Interviewer: How does a small protein grip a surface that mixes exposed aromatic rings with a lysine-rich loop? That is the problem at this site on Protein PHLOEM PROTEIN 2-LIKE A9-like, from malvids.

The target sequence is: MKQNRRQWNGTRSNDPVELVQVCWLEVTGSVEVKHGKKYQIGFKISLKADAFGWGGCPVFMMAKLGKKGKYTSRKMKPLDHLGKEAAEIPDEKVEILVPEQGENQLYFGLYEVWNGKWKGGLLIHHAFIREVK

The starting minibinder is: MSKITVIVDLDNLDTVTVILPDGTTERALLGIDPEPQPAEVPPLDPSRPPRRAAFFFDGYLFEFYLDLDTGEVYVPEDADTAGLIEEIRVIR

A model of the two together, with the target as the first chain:
Amino acid sequence: MKQNRRQWNGTRSNDPVELVQVCWLEVTGSVEVKHGKKYQIGFKISLKADAFGWGGCPVFMMAKLGKKGKYTSRKMKPLDHLGKEAAEIPDEKVEILVPEQGENQLYFGLYEVWNGKWKGGLLIHHAFIREVK
Amino acid sequence: MSKITVIVDLDNLDTVTVILPDGTTERALLGIDPEPQPAEVPPLDPSRPPRRAAFFFDGYLFEFYLDLDTGEVYVPEDADTAGLIEEIRVIR
């Protein structure tokens, strides 16, 4: 089964998703968040022993409020530093402040669609959207 | 944001040129999905389905479809950024 595109609709899956082999990395989700609150956004992931193609391959965490909104984008260090134990990414936290009114549907994702290289063996355990005080 | 014009050069697919409404130009990295995308895009020739393409500019992820042989382009009307594109012009 091809796993290069995955969408979450506001809830965490218990089963990890394996990206067996992809060129276009596009893993996205959306969730309704509360106005006036700040959230940390990320993924919990791991690499299989036979993972490949992640070296020299910067992945972007992207997030926006509302379908027509602008993305905040964070370039991450290549994922080949990860191992079989699941870890949270990005290391540098991505946070978004939801205004007191207006758009409150959060769209987010992992993107790497530019380098043209095949990569694989990535396990995505879940996304997280965590309120921050 | 006002609408942009996008120049795709089939002889240099690493980037696109973005023309802003005031006439200034900028460049953005262009991604081309190596897998053909036949199912959800109306192809002119079913034997040569187009490629999905994307670039990031000014906080938006622009996506469109491109036939690498003919230079034909298609922007789905329901795409997040469809209302931000005046034209995609393809050159050789």

Designer: It has to cover the rings while accommodating the charges. All the structures and outcomes here are predictions from a model, untested by experiment.

Interviewer: The starting design is the current lead. What happens with p.Leu29Val in strand 3, p.Asp33Phe in a loop and p.Phe56Leu in strand 4?

Designer: Predicted binding is about unchanged, so the lead stays. Val29 still meets target Trp114, and Phe33 keeps target Trp24 while adding Asn4 and Cys23. Leu56, however, loses target Tyr71 and only grazes Met62. Gains and losses may cancel.

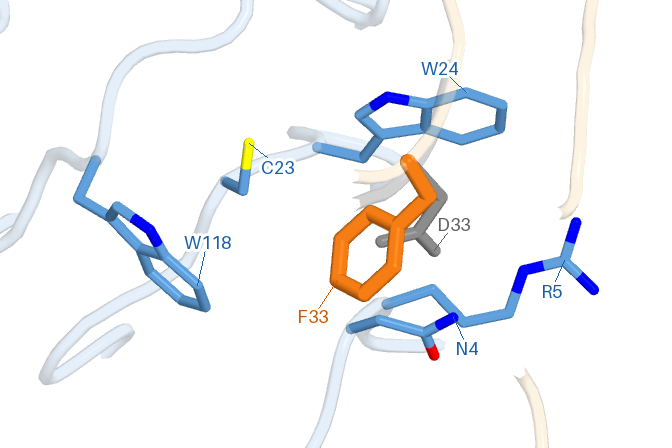
The p.Asp33Phe substitution near target Asn4, Cys23 and Trp24, with the old side chain gray, the new one orange and target residues blue. Only one of the repeated predictions is pictured each time, with dashes for its possible hydrogen bonds; the description keeps to bonds found in a majority of the models.

Interviewer: What about p.Leu29Arg with p.Ala54Gly in strand 4 and p.Ala79Pro in a loop?

Designer: Predicted affinity falls sharply. In the lead, these positions touch target Trp114, Trp24 and, faintly, Lys68, respectively. This candidate has no reliable placement, and no single substitution can be blamed.

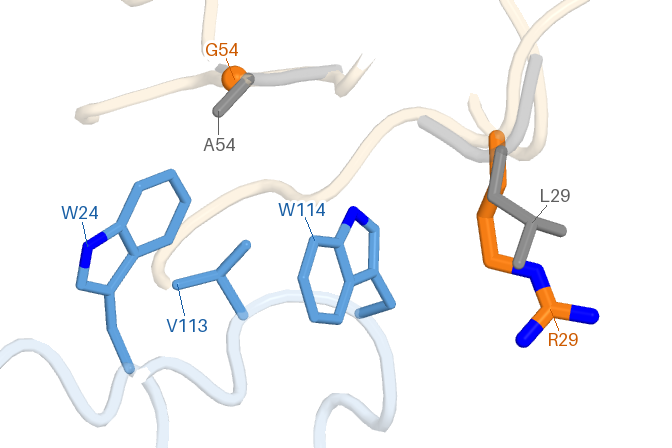
The p.Ala54Gly and p.Leu29Arg substitutions with target Trp24, Val113 and Trp114.

Interviewer: And p.Ala53Trp, in strand 4?

Designer: It ranks worse. Alanine brushes target Trp24, whereas tryptophan finds no lasting partner. Binder contacts with target Trp118, Tyr71 and Lys68 are also lost elsewhere, suggesting that the bulk disturbs the fit.

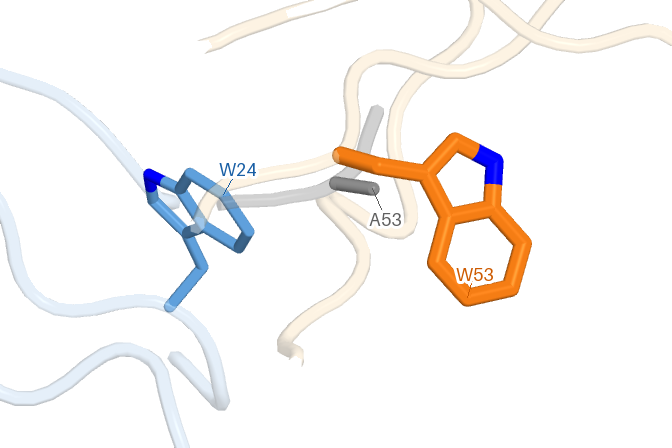
The p.Ala53Trp substitution with target Trp24.

Interviewer: How does the loop substitution p.Glu35Arg fare with p.Arg52Gln in strand 4 and p.Tyr60Ile in strand 5?

Designer: Predicted binding is much weaker, with no dependable pose. The lead rests Glu35 on target Trp118 and Tyr60 on target Lys70, while its Arg52 lies against target Trp24 and pairs with Glu26. Disrupting any of these could matter.

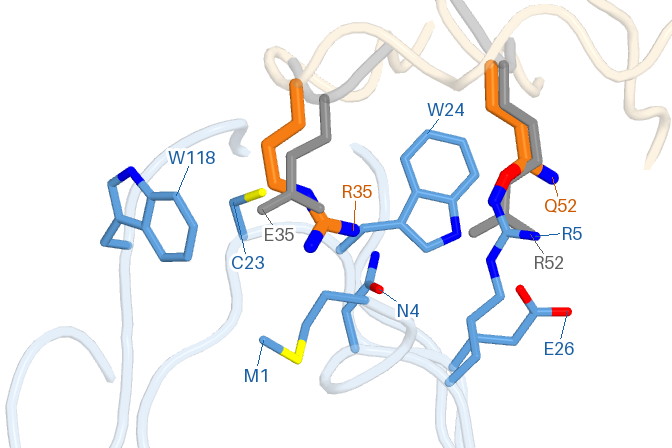
The p.Arg52Gln and p.Glu35Arg substitutions with target Arg5, Trp24, Glu26 and Trp118.

Interviewer: What does p.Ile32Ala do in its loop?

Designer: It is computed to be unfavorable. Isoleucine lightly touches target Trp24 and Val113, and alanine reaches only Trp24. Even glancing hydrophobic cover may be useful.

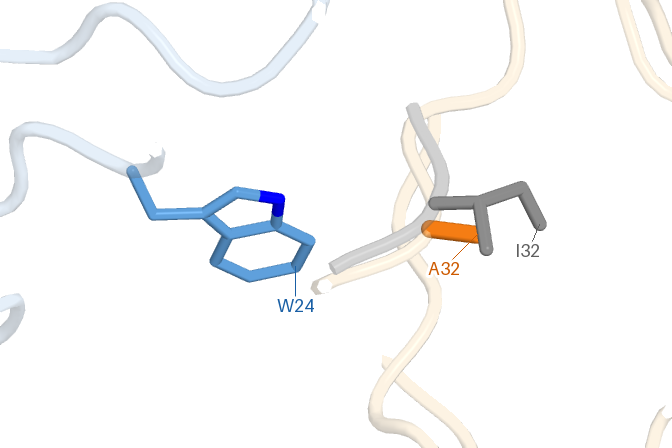
The p.Ile32Ala substitution with target Trp24.

Interviewer: Suppose p.Asp33Phe, p.Glu35Trp and p.Arg52Tyr come together?

Designer: That candidate ranks far worse and cannot be placed with confidence. Rings replace charged residues that already lie against target Trp24 and Trp118, and tyrosine cannot reproduce the salt bridge to target Glu26. Their separate effects are unresolved.

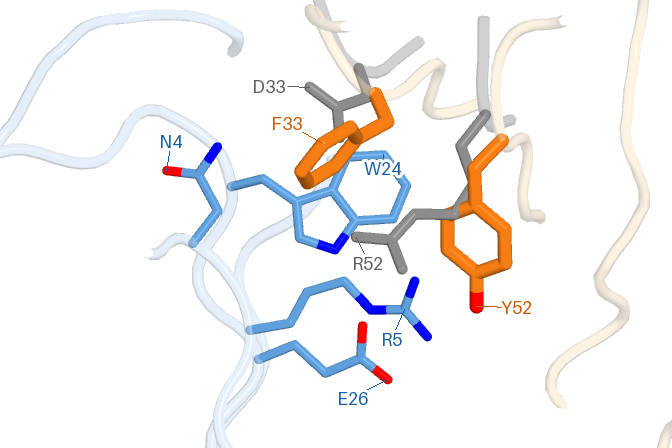
The p.Arg52Tyr and p.Asp33Phe substitutions with target Arg5, Trp24 and Glu26.

Interviewer: What about p.Tyr60Gln alone?

Designer: It is predicted to impair binding greatly, leaving the pose uncertain. The binder's tyrosine lies against target Lys70, and its flat ring probably supports the lysine's long chain better than a flexible polar group can.

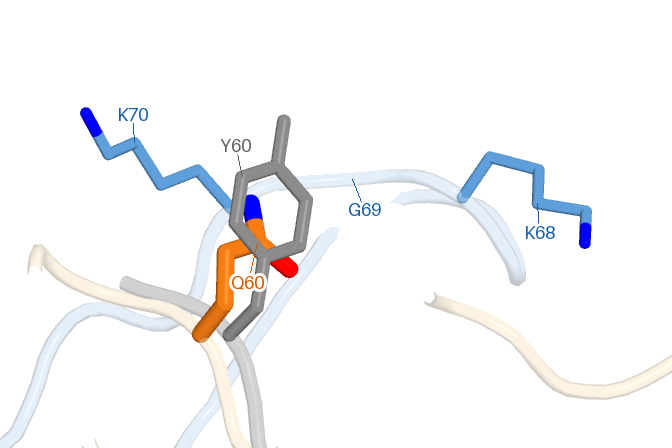
The p.Tyr60Gln substitution with target Lys68, Gly69 and Lys70.

Interviewer: And the loop substitution p.Ala79Met?

Designer: Predicted affinity falls. Alanine skims target Lys68, but methionine makes no stable contact. Binder Phe56 also loses target Tyr71, and binder Asp80 its backbone hydrogen bond to target Lys68, perhaps because the loop shifts.

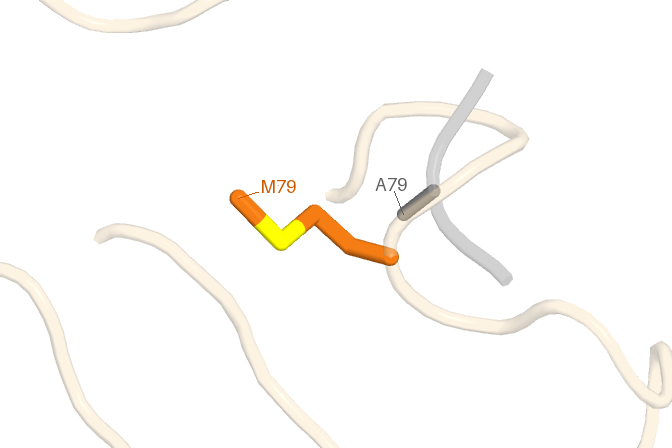
The p.Ala79Met substitution, with no target residue close enough to draw.

Interviewer: Beside it, how does p.Asp80Glu do?

Designer: Predicted binding is weaker. Glutamate keeps the salt bridge to target Lys64 and still touches Lys67, but loses the Lys67 bridge and the backbone hydrogen bond to Lys68. Binder Phe56 again leaves target Tyr71. With charge unchanged, the extra length is the likely cause.

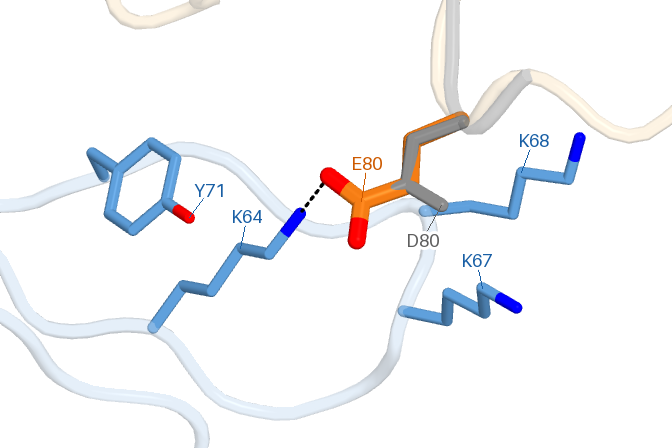
The p.Asp80Glu substitution with target Lys64, Lys67, Lys68 and Tyr71.

Interviewer: What comes of p.Tyr60Arg?

Designer: It ranks much worse. Arginine preserves tyrosine's contact with target Lys70 and adds a hydrogen bond to the target's Lys68 backbone, so the contacts alone do not explain it. Losing the ring may be costly, as with glutamine, and positive charge among lysines may add to that.

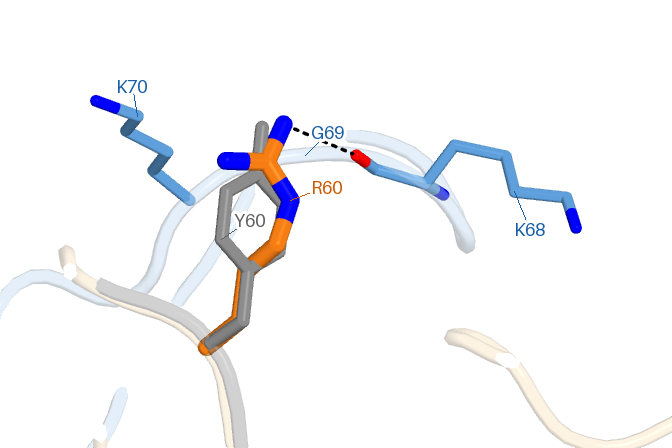
The p.Tyr60Arg substitution with target Lys68, Gly69 and Lys70.

Interviewer: And p.Asp33Trp?

Designer: Predicted affinity drops steeply. Aspartate sits against target Trp24, while the tryptophan candidate has no trustworthy pose. Phenylalanine is tolerated here in one combination, so the larger indole may exceed the available room.

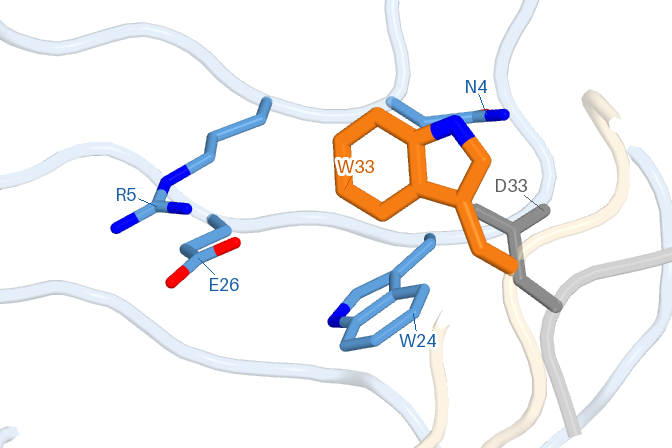
The p.Asp33Trp substitution with target Asn4, Arg5, Trp24 and Glu26.

Interviewer: In the same loop, what about p.Gly31Leu?

Designer: It is computed to be strongly unfavorable, and the placement becomes unreliable. Glycine just reaches target Trp24, Val113 and Trp114. A side chain may crowd them or restrict the binder loop's shape.

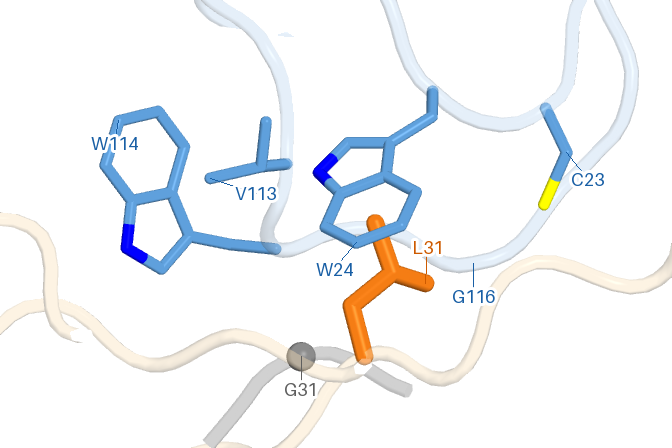
The p.Gly31Leu substitution with target Trp24, Val113 and Trp114.

Interviewer: How does p.Leu29Arg fare alone?

Designer: Predicted affinity rises, and this becomes the current lead. Like leucine, arginine lies against target Trp114. It may add a cation-pi attraction, in which positive charge meets the face of a ring. The earlier loss with this substitution therefore probably involves p.Ala54Gly, p.Ala79Pro or both.

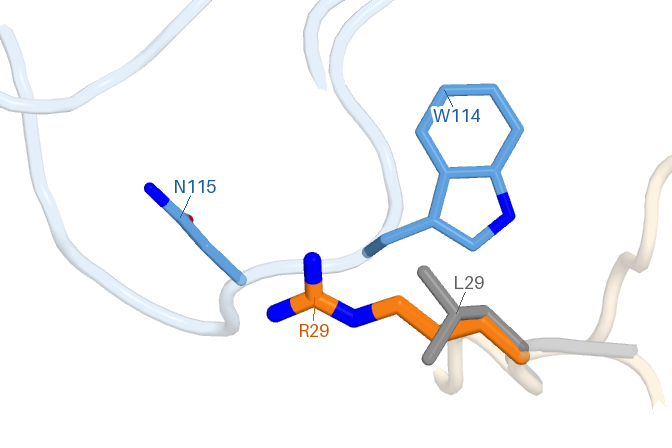
The p.Leu29Arg substitution with target Trp114 and Asn115.

Interviewer: On that lead, what do p.Gly31Trp, p.Arg52Val and p.Ala53Phe do?

Designer: They are predicted to impair binding severely, with no credible pose. Small residues near target Trp24 become bulky, and valine cannot form arginine's bridge to target Glu26. Crowding would fit the single substitutions at binder positions 31 and 53, though nothing is isolated here.

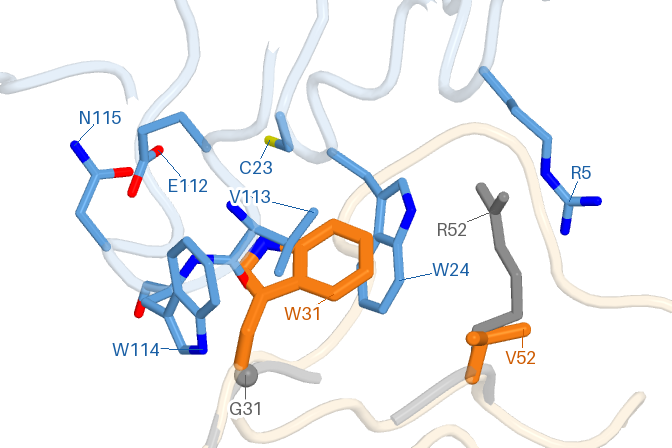
The p.Gly31Trp and p.Arg52Val substitutions laid onto the earlier design's pose, with target Trp24, Val113 and Trp114.

Interviewer: What about p.Arg27Thr in strand 3, p.Pro42Ile in a loop and p.Glu63Arg in strand 5?

Designer: The candidate ranks about level, so it is not kept. Binder positions 27 and 42 make no steady contact before or after. Arg63 turns a like-charge approach to target Glu26 into a salt bridge, but binder Arg52 loses its own bridge there, possibly offsetting the gain.

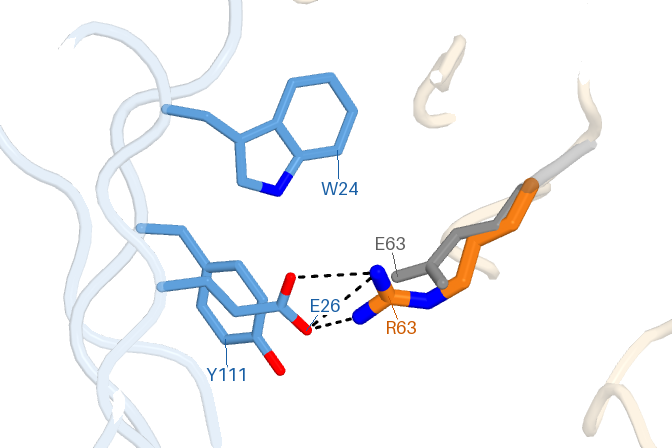
The p.Glu63Arg substitution with target Trp24, Glu26 and Tyr111.

Interviewer: And p.Glu63Arg with p.Pro50Val in strand 4 and p.Gly83Asp in a loop?

Designer: Predicted binding is stronger, and all three join the current lead. Arg63 again takes over target Glu26 from binder Arg52, and position 50 stays off the interface. Asp83 pairs with target Lys68, where glycine had no lasting contact, and binder Pro34 gains target Gly116. The Lys68 bridge is a plausible reason, but no candidate tests it alone.

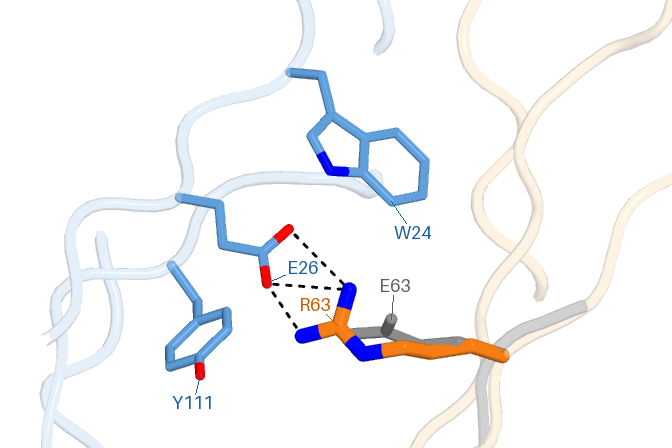
The p.Glu63Arg substitution in this candidate, with target Trp24, Glu26 and Tyr111.

Interviewer: What happens with p.Leu61Phe in strand 5, plus p.Ser47Asn and p.Thr70Ser in loops?

Designer: Predicted affinity holds roughly steady, and the lead stands. Neither loop position engages the target. Phe61 keeps leucine's contacts with target Tyr71 and Tyr111 and adds Met62, Val113 and Trp114, yet the broader contact brings no evident gain in this combination.

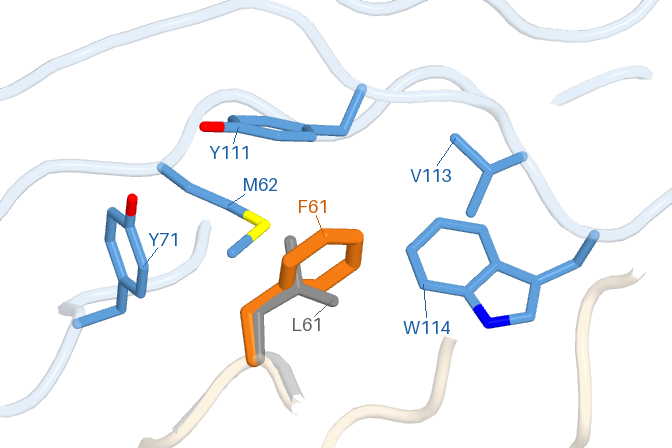
The p.Leu61Phe substitution with target Met62, Tyr71, Tyr111, Val113 and Trp114.

Interviewer: Which design ranks best overall?

Designer: The one carrying p.Leu29Arg, p.Pro50Val, p.Glu63Arg and p.Gly83Asp. It ranks far better than the start, and its interface is predicted with confidence.

Its sequence is: MSKITVIVDLDNLDTVTVILPDGTTERARLGIDPEPQPAEVPPLDPSRPVRRAAFFFDGYLFRFYLDLDTGEVYVPEDADTADLIEEIRVIR

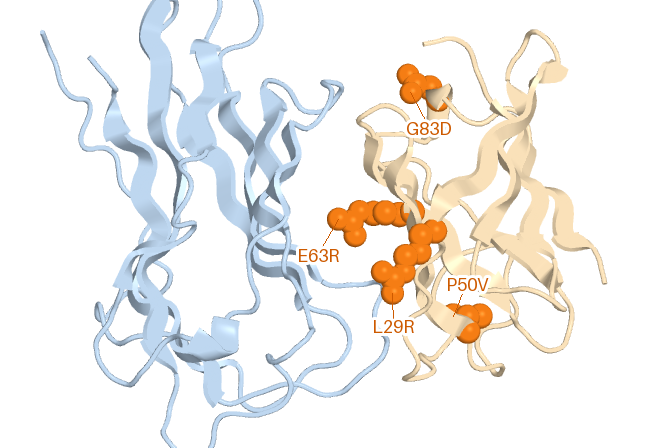
The final complex, with the target pale blue, the binder pale orange and side chains that differ from the start as orange spheres.

Interviewer: So what does this target want from a binder?

Designer: Along the target's lysines, the predictions favor acidic binder residues: Asp58 facing Lys70, the short Asp80 by Lys64 and Lys67, and probably Asp83 facing Lys68. Binder Tyr60 is best kept against target Lys70. Nearby, binder Gly59 hydrogen-bonds backbone to backbone with target Tyr71, which binder Phe56 and Leu61 cover with hydrophobic side chains.

Around the tryptophans, they favor binder Arg29 on target Trp114, with binder Arg52 and Ala54 on target Trp24, and an arginine paired with target Glu26. They argue against bulk at binder positions 31, 53 and 79, tryptophan at 33, trimming Ile32, lengthening Asp80 and giving up the ring at 60.